Side-chain changes in a nanobody against a GYD domain protein

The target was a GYD domain-containing protein from Alphaproteobacteria. The site on it was mostly helical, with a few loop residues, and mixed hydrophobic side chains with polar and charged ones.

Target sequence: MHKYVVLGKTSKEFSSSMVSKPQNRKEIVAPFVESLGGNLLEMLYLNHPEISAVAILEGPNDEAVASMTGIIKASGMFDDLNWYRAFDSGELKQIYEVASTKMTEYVSARSFVEND

Starting nanobody (VHH, 125 residues): EVQLVESGGGVVQPGRSLRLSCAASGFPLGIFGMHWVRQAPGKGLEWIGNIVFGGKTYYNPSLKSLVTISRDDSTNTLYLQMNSLRAEDTAIYYCARDYFAFGFTPNPDLDFGSWGKGTLVTVSS

This is the structural model for those sequences.
């Protein structure tokens, strides 16, 4: 399971609908996310002009998350909805350990060629 | 834009069957809860039933033996099948959409995000 961050801009329809019939969207959306193999960890709403919704979820692969967000986007409740594969701090460290090793190999290979 | 257009109404004899259609545009019908509601002359609104995401249907207990709700996602159309029609089934029939996708609401409060204009069914001999 991989972690993902979803960033969205809620539409005017979302706001109008929430005023008219308030509901806990996390509780409603979580079973849908689970039905596609995911797990909805957090759903937050921001007072920001372009990013008014943030979700943190787990999914089995990029295709599943792309499908989830595509279906959600089709609802008309978001003007913009994008997903991003995310890495926690430990995973990020591991990514840069690989990069550090490859940088060392590159520098050593260039020094050998240039000294020869 | 969201639009709902009912059709299939008209004059029908008692004991007959009738199928109403609701053509949806501006949204994929299959991810919203969709409802049928009716209003008899001089009466209030009466919830008939719904179909939710995943295809499960829920009905007003007083009507459930007489009606079937279905949809065709490929044509984005909702249906109401009515059987053994009676004079008391004379009404304007509306389709309506929930405010939000994915919600489950077997909901007789009749507070929906979008409504059609209705189609008149008259049951008369």
């Amino acid at each position: 399971m991989h972690k993902y961050v979803v960033l969205g801009k809620t539409s005017k329809e979302f706001s109008s609908s929430m005023v008219s019939k308030p509901q806990n969207r996390k509780e409603i959306v979580a079973p849908f996310v689970e039905s596609l193999g995911g797990n909805l960890l957090e759903m937050l709403y921001l007072n920001h002009p372009e990013i008014s919704a943030v979700a943190i979820l787990e999914g089995p692969n990029d295709e599943a998350v792309a499908s989830m967000t595509g279906i959600i986007k089709a609802s008309g409740m978001f003007d913009d909805l994008n997903w991003y594969r995310a890495f926690d701090s430990g995973e990020l460290k591991q990514i840069y350990e690989v990069a550090s090793t490859k940088m060392t190999e590159y520098v050593s290979a260039r020094s050998f060629v240039e000294n020869d | 834009e969201v639009q709902l257009v009912e059709s299939g109404g008209g004059v029908v004899q008692p004991g007959r069957s009738l199928r109403l259609s609701c053509a949806a545009s501006g949204f994929p019908l299959g991810i919203f809860g969709m409802h049928w509601v009716r209003q008899a002359p001089g009466k209030g609104l009466e919830w008939i039933g719904n179909i939710v995401f995943g295809g499960k249907t829920y009905y007003n207990p007083s009507l459930k033996s007489l009606v079937t709700i279905s949809r065709d996602d490929s044509t984005n159309t909702l249906y109401l099948q009515m059987n053994s029609l009676r004079a008391e089934d004379t009404a304007i029939y509306y389709c309506a959409r929930d405010y939000f996708a994915f919600g489950f609401t077997p909901n007789p409060d009749l507070d929906f995000g979008s409504w059609g204009k209705g189609t008149l069914v008259t049951v008369s001999s």

Every structure and binding outcome here was predicted by computation, and none came from an experiment. Residues are numbered sequentially along each chain, not by an antibody scheme. Each design made one change to the template, meaning the best design so far.

1. Y99→F removed a hydroxyl from CDR3, the binder's third binding loop. The starting design had no reliable placement on the target, so the contacts of Y99 were unknown. Our calculations indicated that the change disfavored complex formation. The variant could not be placed reliably either, leaving no contacts to explain the result.

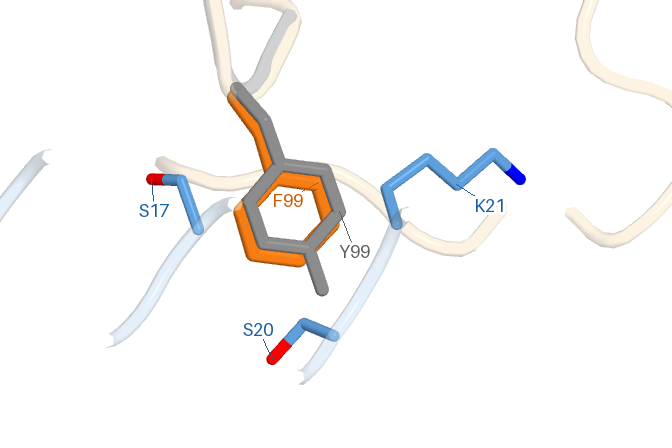
Y99→F near target S17, S20 and K21, with the old side chain in gray, the new one in orange and target residues in blue. The close-ups each come from a single predicted structure, whose polar contacts are dashed; the text goes by what most predictions agree on, which may be fewer bonds.

2. A101→P put a proline in CDR3, replacing an alanine whose contacts were likewise unknown. With it, the nanobody was predicted to rank far above the template as a binder. P101 made a backbone hydrogen bond to target R25 and rested against target S75 and M77. Proline restricts the backbone, so it may have held the loop in a shape that suited the site. This design became the template.

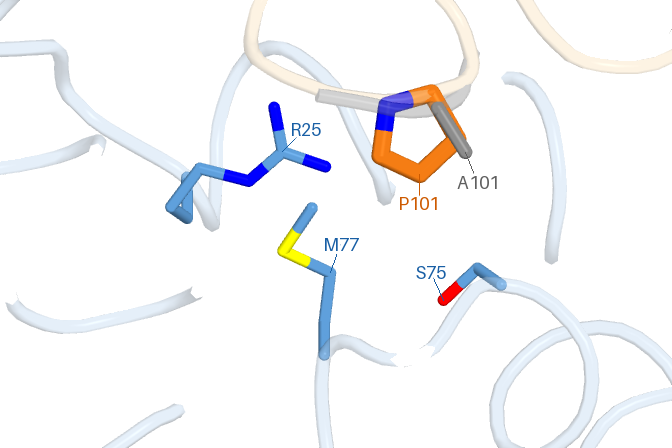
A101→P with target R25, S75 and M77.

3. F102→Y added a hydroxyl to a CDR3 ring that lay against target F32, I71 and I72. In silico, affinity declined steeply relative to the template. No dependable bound structure emerged. The patch was hydrophobic, and burying a hydroxyl there without a hydrogen-bond partner would probably be costly.

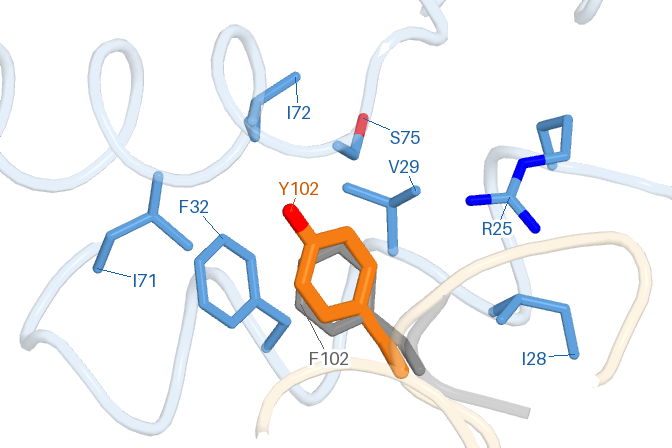
F102→Y among target residues including F32, I71 and I72.

4. F100→Q replaced a CDR3 ring nestled among target F14, S17, M18, Q23, R25 and M77. By our calculations, the change strongly disfavored complex formation. The binder's position became uncertain, plausibly because a flexible, polar glutamine could not cover the target's methionines and phenylalanine as the ring had.

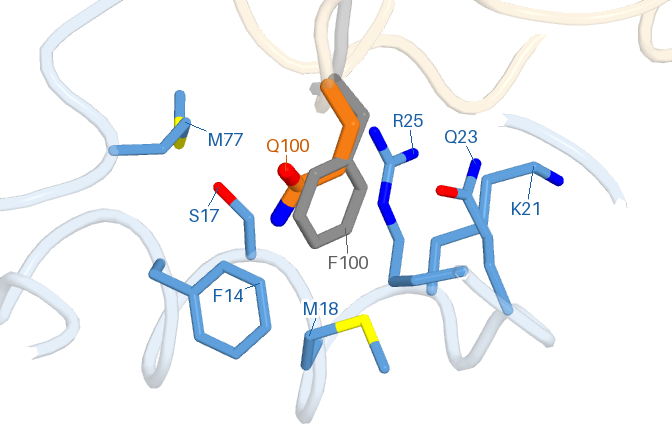
F100→Q among target residues including F14, M18, R25 and M77.

5. R97→P changed the base of CDR3, where the arginine formed a salt bridge with target E13. The resulting binder was predicted to rank far below the template. It had no well-defined position on the target. Proline removed the positive charge and may also have distorted the backbone, two effects this design could not separate.

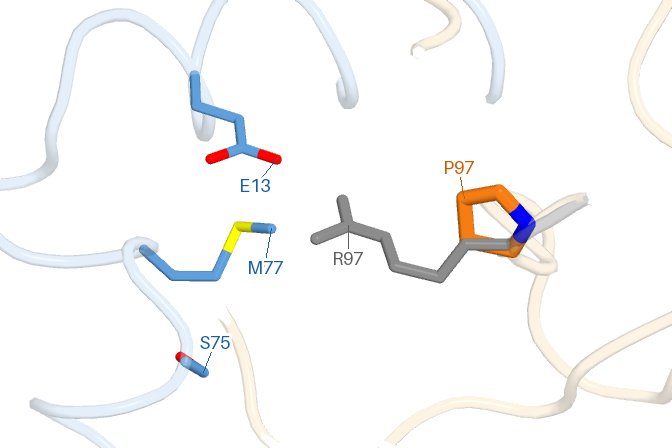
R97→P laid onto the earlier design's pose, with target E13, S75 and M77.

6. F102→V put a small, branched side chain in place of the ring touching target F32, I71 and I72. Computed affinity fell far below that of the template. The complex could no longer be modelled with confidence. Valine is hydrophobic, but it was probably too short to reach the patch.

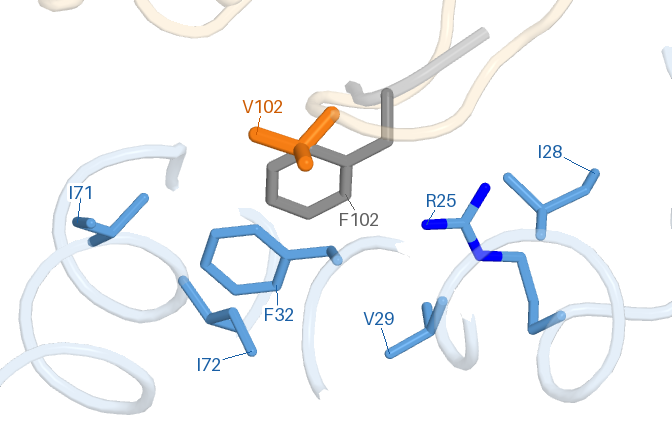
F102→V with nearby target residues, including F32, I71 and I72.

7. R97→Q exchanged the arginine paired with target E13 for a neutral, polar residue. Our calculations indicated that this strongly disfavored complex formation. No reliable binding arrangement remained. Glutamine lacks proline's backbone constraints, so the two results at this position together pointed to the salt bridge as the important loss.

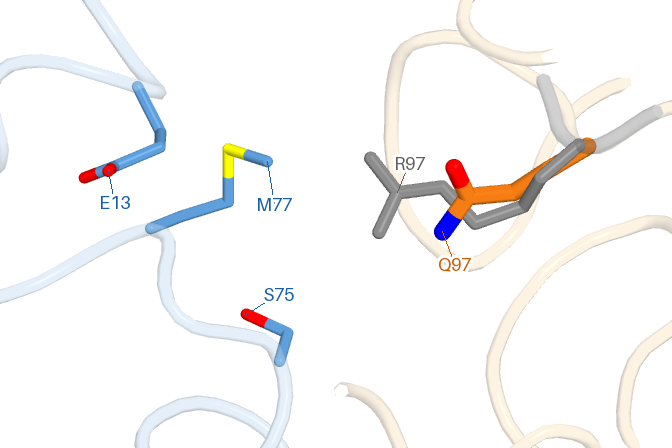
R97→Q with target E13, S75 and M77.

8. G103→D gave an acidic side chain to a CDR3 position that only grazed target I28. With this change, the binder's predicted rank rose above the template's. D103 hydrogen-bonded to target Q23 and leaned on target I28. Elsewhere, binder F104 gained contact with target P31, and binder D111 with target K21. The new hydrogen bond may have helped seat the whole loop. This design, carrying P101 and D103, became the template.

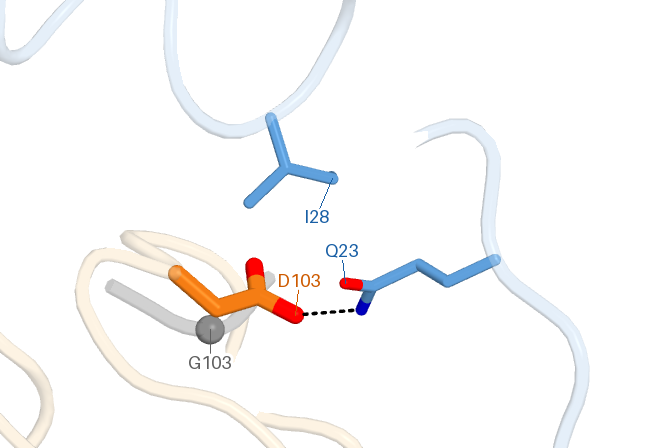
G103→D with target Q23 and I28.

9. Y99→L replaced a tyrosine that now lay along target S17, S20 and K21, with a backbone hydrogen bond to S17. In silico, affinity dropped sharply from the template's. Leucine kept that bond and still touched S17 and K21, but lost S20. Binder D111 also lost its backbone hydrogen bond and packing with target K21. The tyrosine probably both covered this surface and supported the contacts around the lysine.

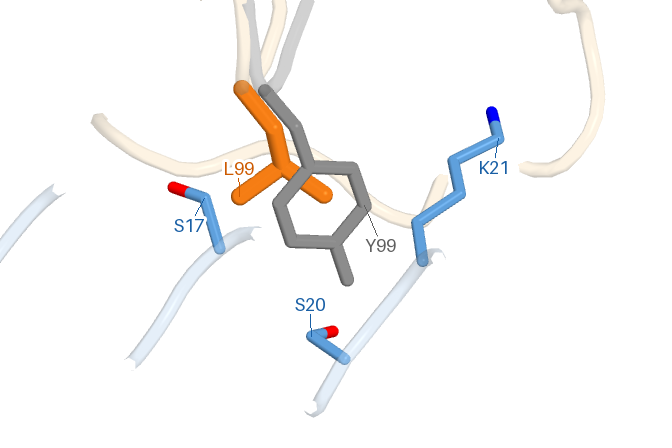
Y99→L with target S17, S20 and K21.

10. G54→L added bulk in the binder's CDR2, at a glycine with no consistent target contact. The calculations indicated that the change disfavored complex formation. Leucine made no lasting contact either, so the interface did not explain the decline. The loop may have relied on backbone angles that glycine adopts more easily.

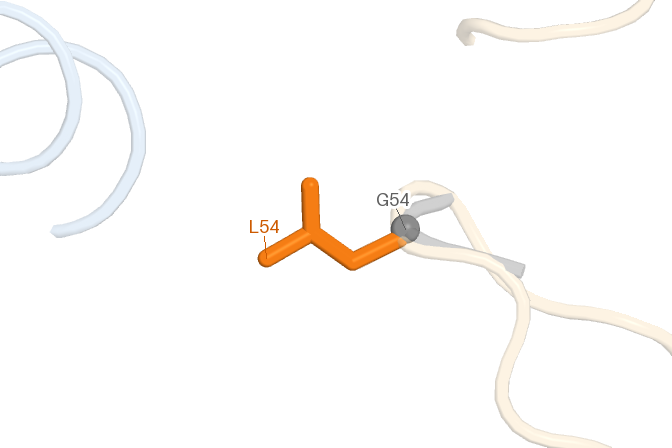
G54→L, with no target residue close enough to be drawn.

11. D103→W put a large aromatic group where aspartate bonded to target Q23 and touched target I28. The variant was predicted to rank far below the template as a binder. Its placement was unresolved. The loss of the carboxylate probably cost the hydrogen bond, and the indole may have crowded a spot that had accommodated glycine and aspartate.

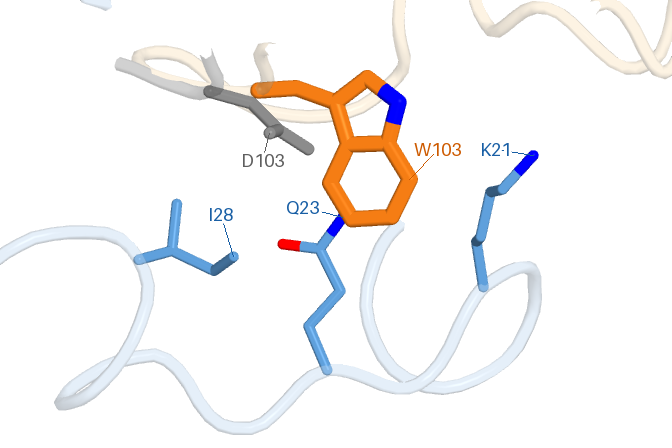
D103→W with target K21, Q23 and I28.

12. D111→P altered a late CDR3 residue that sat against target K21 and made a backbone hydrogen bond to it. Modelled affinity declined relative to the template. P111 had no persistent target contact, and binder D109 lost its salt bridge with K21 as well. Here proline's rigidity may have bent the loop away from the lysine.

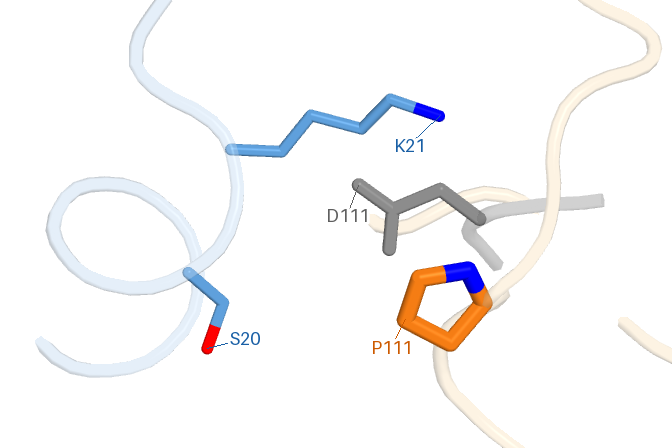
D111→P with target S20 and K21.

13. F102→L swapped the ring against target F32, I71 and I72 for an aliphatic side chain. Our calculations indicated that the change was roughly neutral toward complex formation, and the template kept F102. Leucine reached target F32 and I72, though not I71. Taken with tyrosine and valine, this suggested that the position needed a fully nonpolar side chain of sufficient length, aromatic or not.

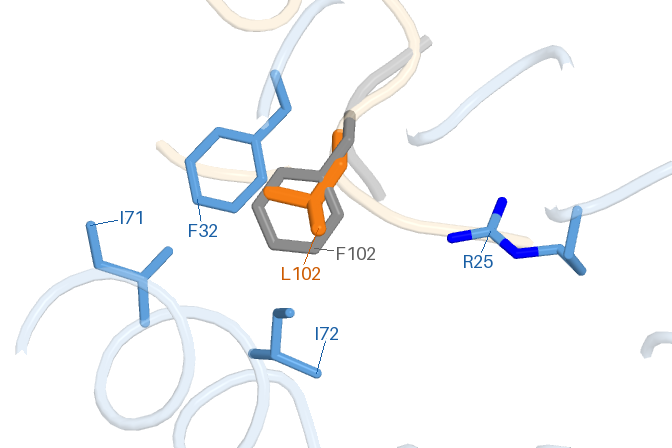
F102→L with target R25, F32, I71 and I72.

14. I31→L moved the branch point of a side chain in the binder's CDR1 that touched target S75. With leucine, the nanobody was expected to rank above the template as a binder. L31 reached target I71 and A74 as well as S75, and binder F102 gained contact with S75. Since the two residues are isomers, the gain probably came from a better-fitting shape. This design became the template, adding L31 to P101 and D103.

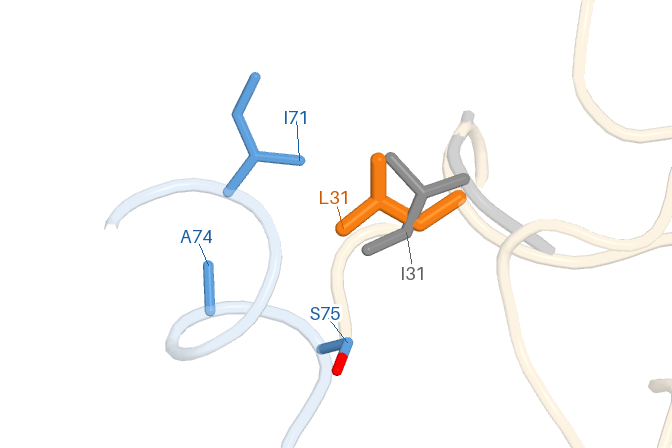
I31→L with target I71, A74 and S75.

15. L31→A trimmed the binder leucine that spanned target I71, A74 and S75. In silico, affinity declined relative to the template. Alanine kept no steady hold on the target, and a new contact between binder P28 and target S75 apparently did not compensate. A lone methyl group was probably too small to reach this helix.

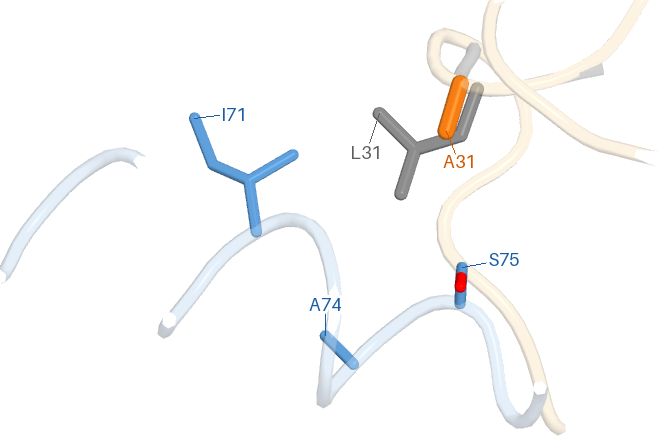
L31→A with target I71, A74 and S75.

The best overall was design 14, carrying I31→L, A101→P and G103→D. It was predicted to bind far better than the starting nanobody, and its interface was modelled with confidence.

Final sequence: EVQLVESGGGVVQPGRSLRLSCAASGFPLGLFGMHWVRQAPGKGLEWIGNIVFGGKTYYNPSLKSLVTISRDDSTNTLYLQMNSLRAEDTAIYYCARDYFPFDFTPNPDLDFGSWGKGTLVTVSS

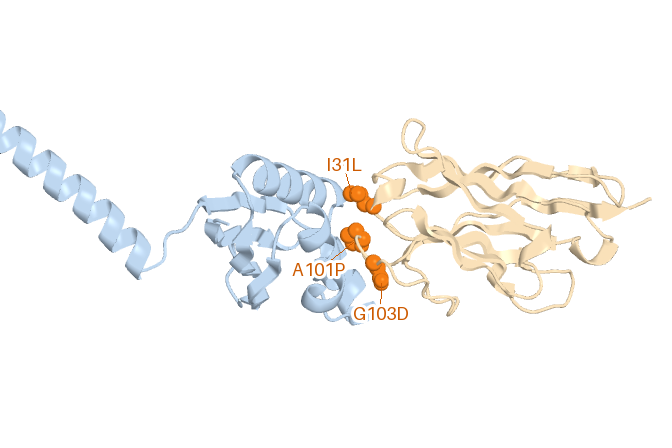
The whole final complex, with the target in pale blue, the binder in pale orange and the side chains that differ from the start as orange spheres.

Against this target, the predictions favored an interface carried by a CDR3 with a hydrophobic center. They preferred phenylalanine at binder position 100, against target F14, M18 and M77, and proline at 101, beside target R25. Binder position 102 suited phenylalanine or leucine, against target F32 and I72. Leucine at binder position 31 extended this surface over target I71, A74 and S75. Binder P28, F32, F53 and F104 added packing, though none was varied.

Around that center, the predictions favored specific polar partners: arginine at binder position 97 for target E13, and aspartate at 103 for target Q23. They also favored tyrosine at binder position 99, which joined binder D109 and D111 around target K21. On the binder, they argued against losing the charge at 97, replacing the tyrosine at 99, adding polarity at 100 or 102, using short side chains at 31 or 102, adding bulky ones at 54 or 103, and placing proline at 97 or 111.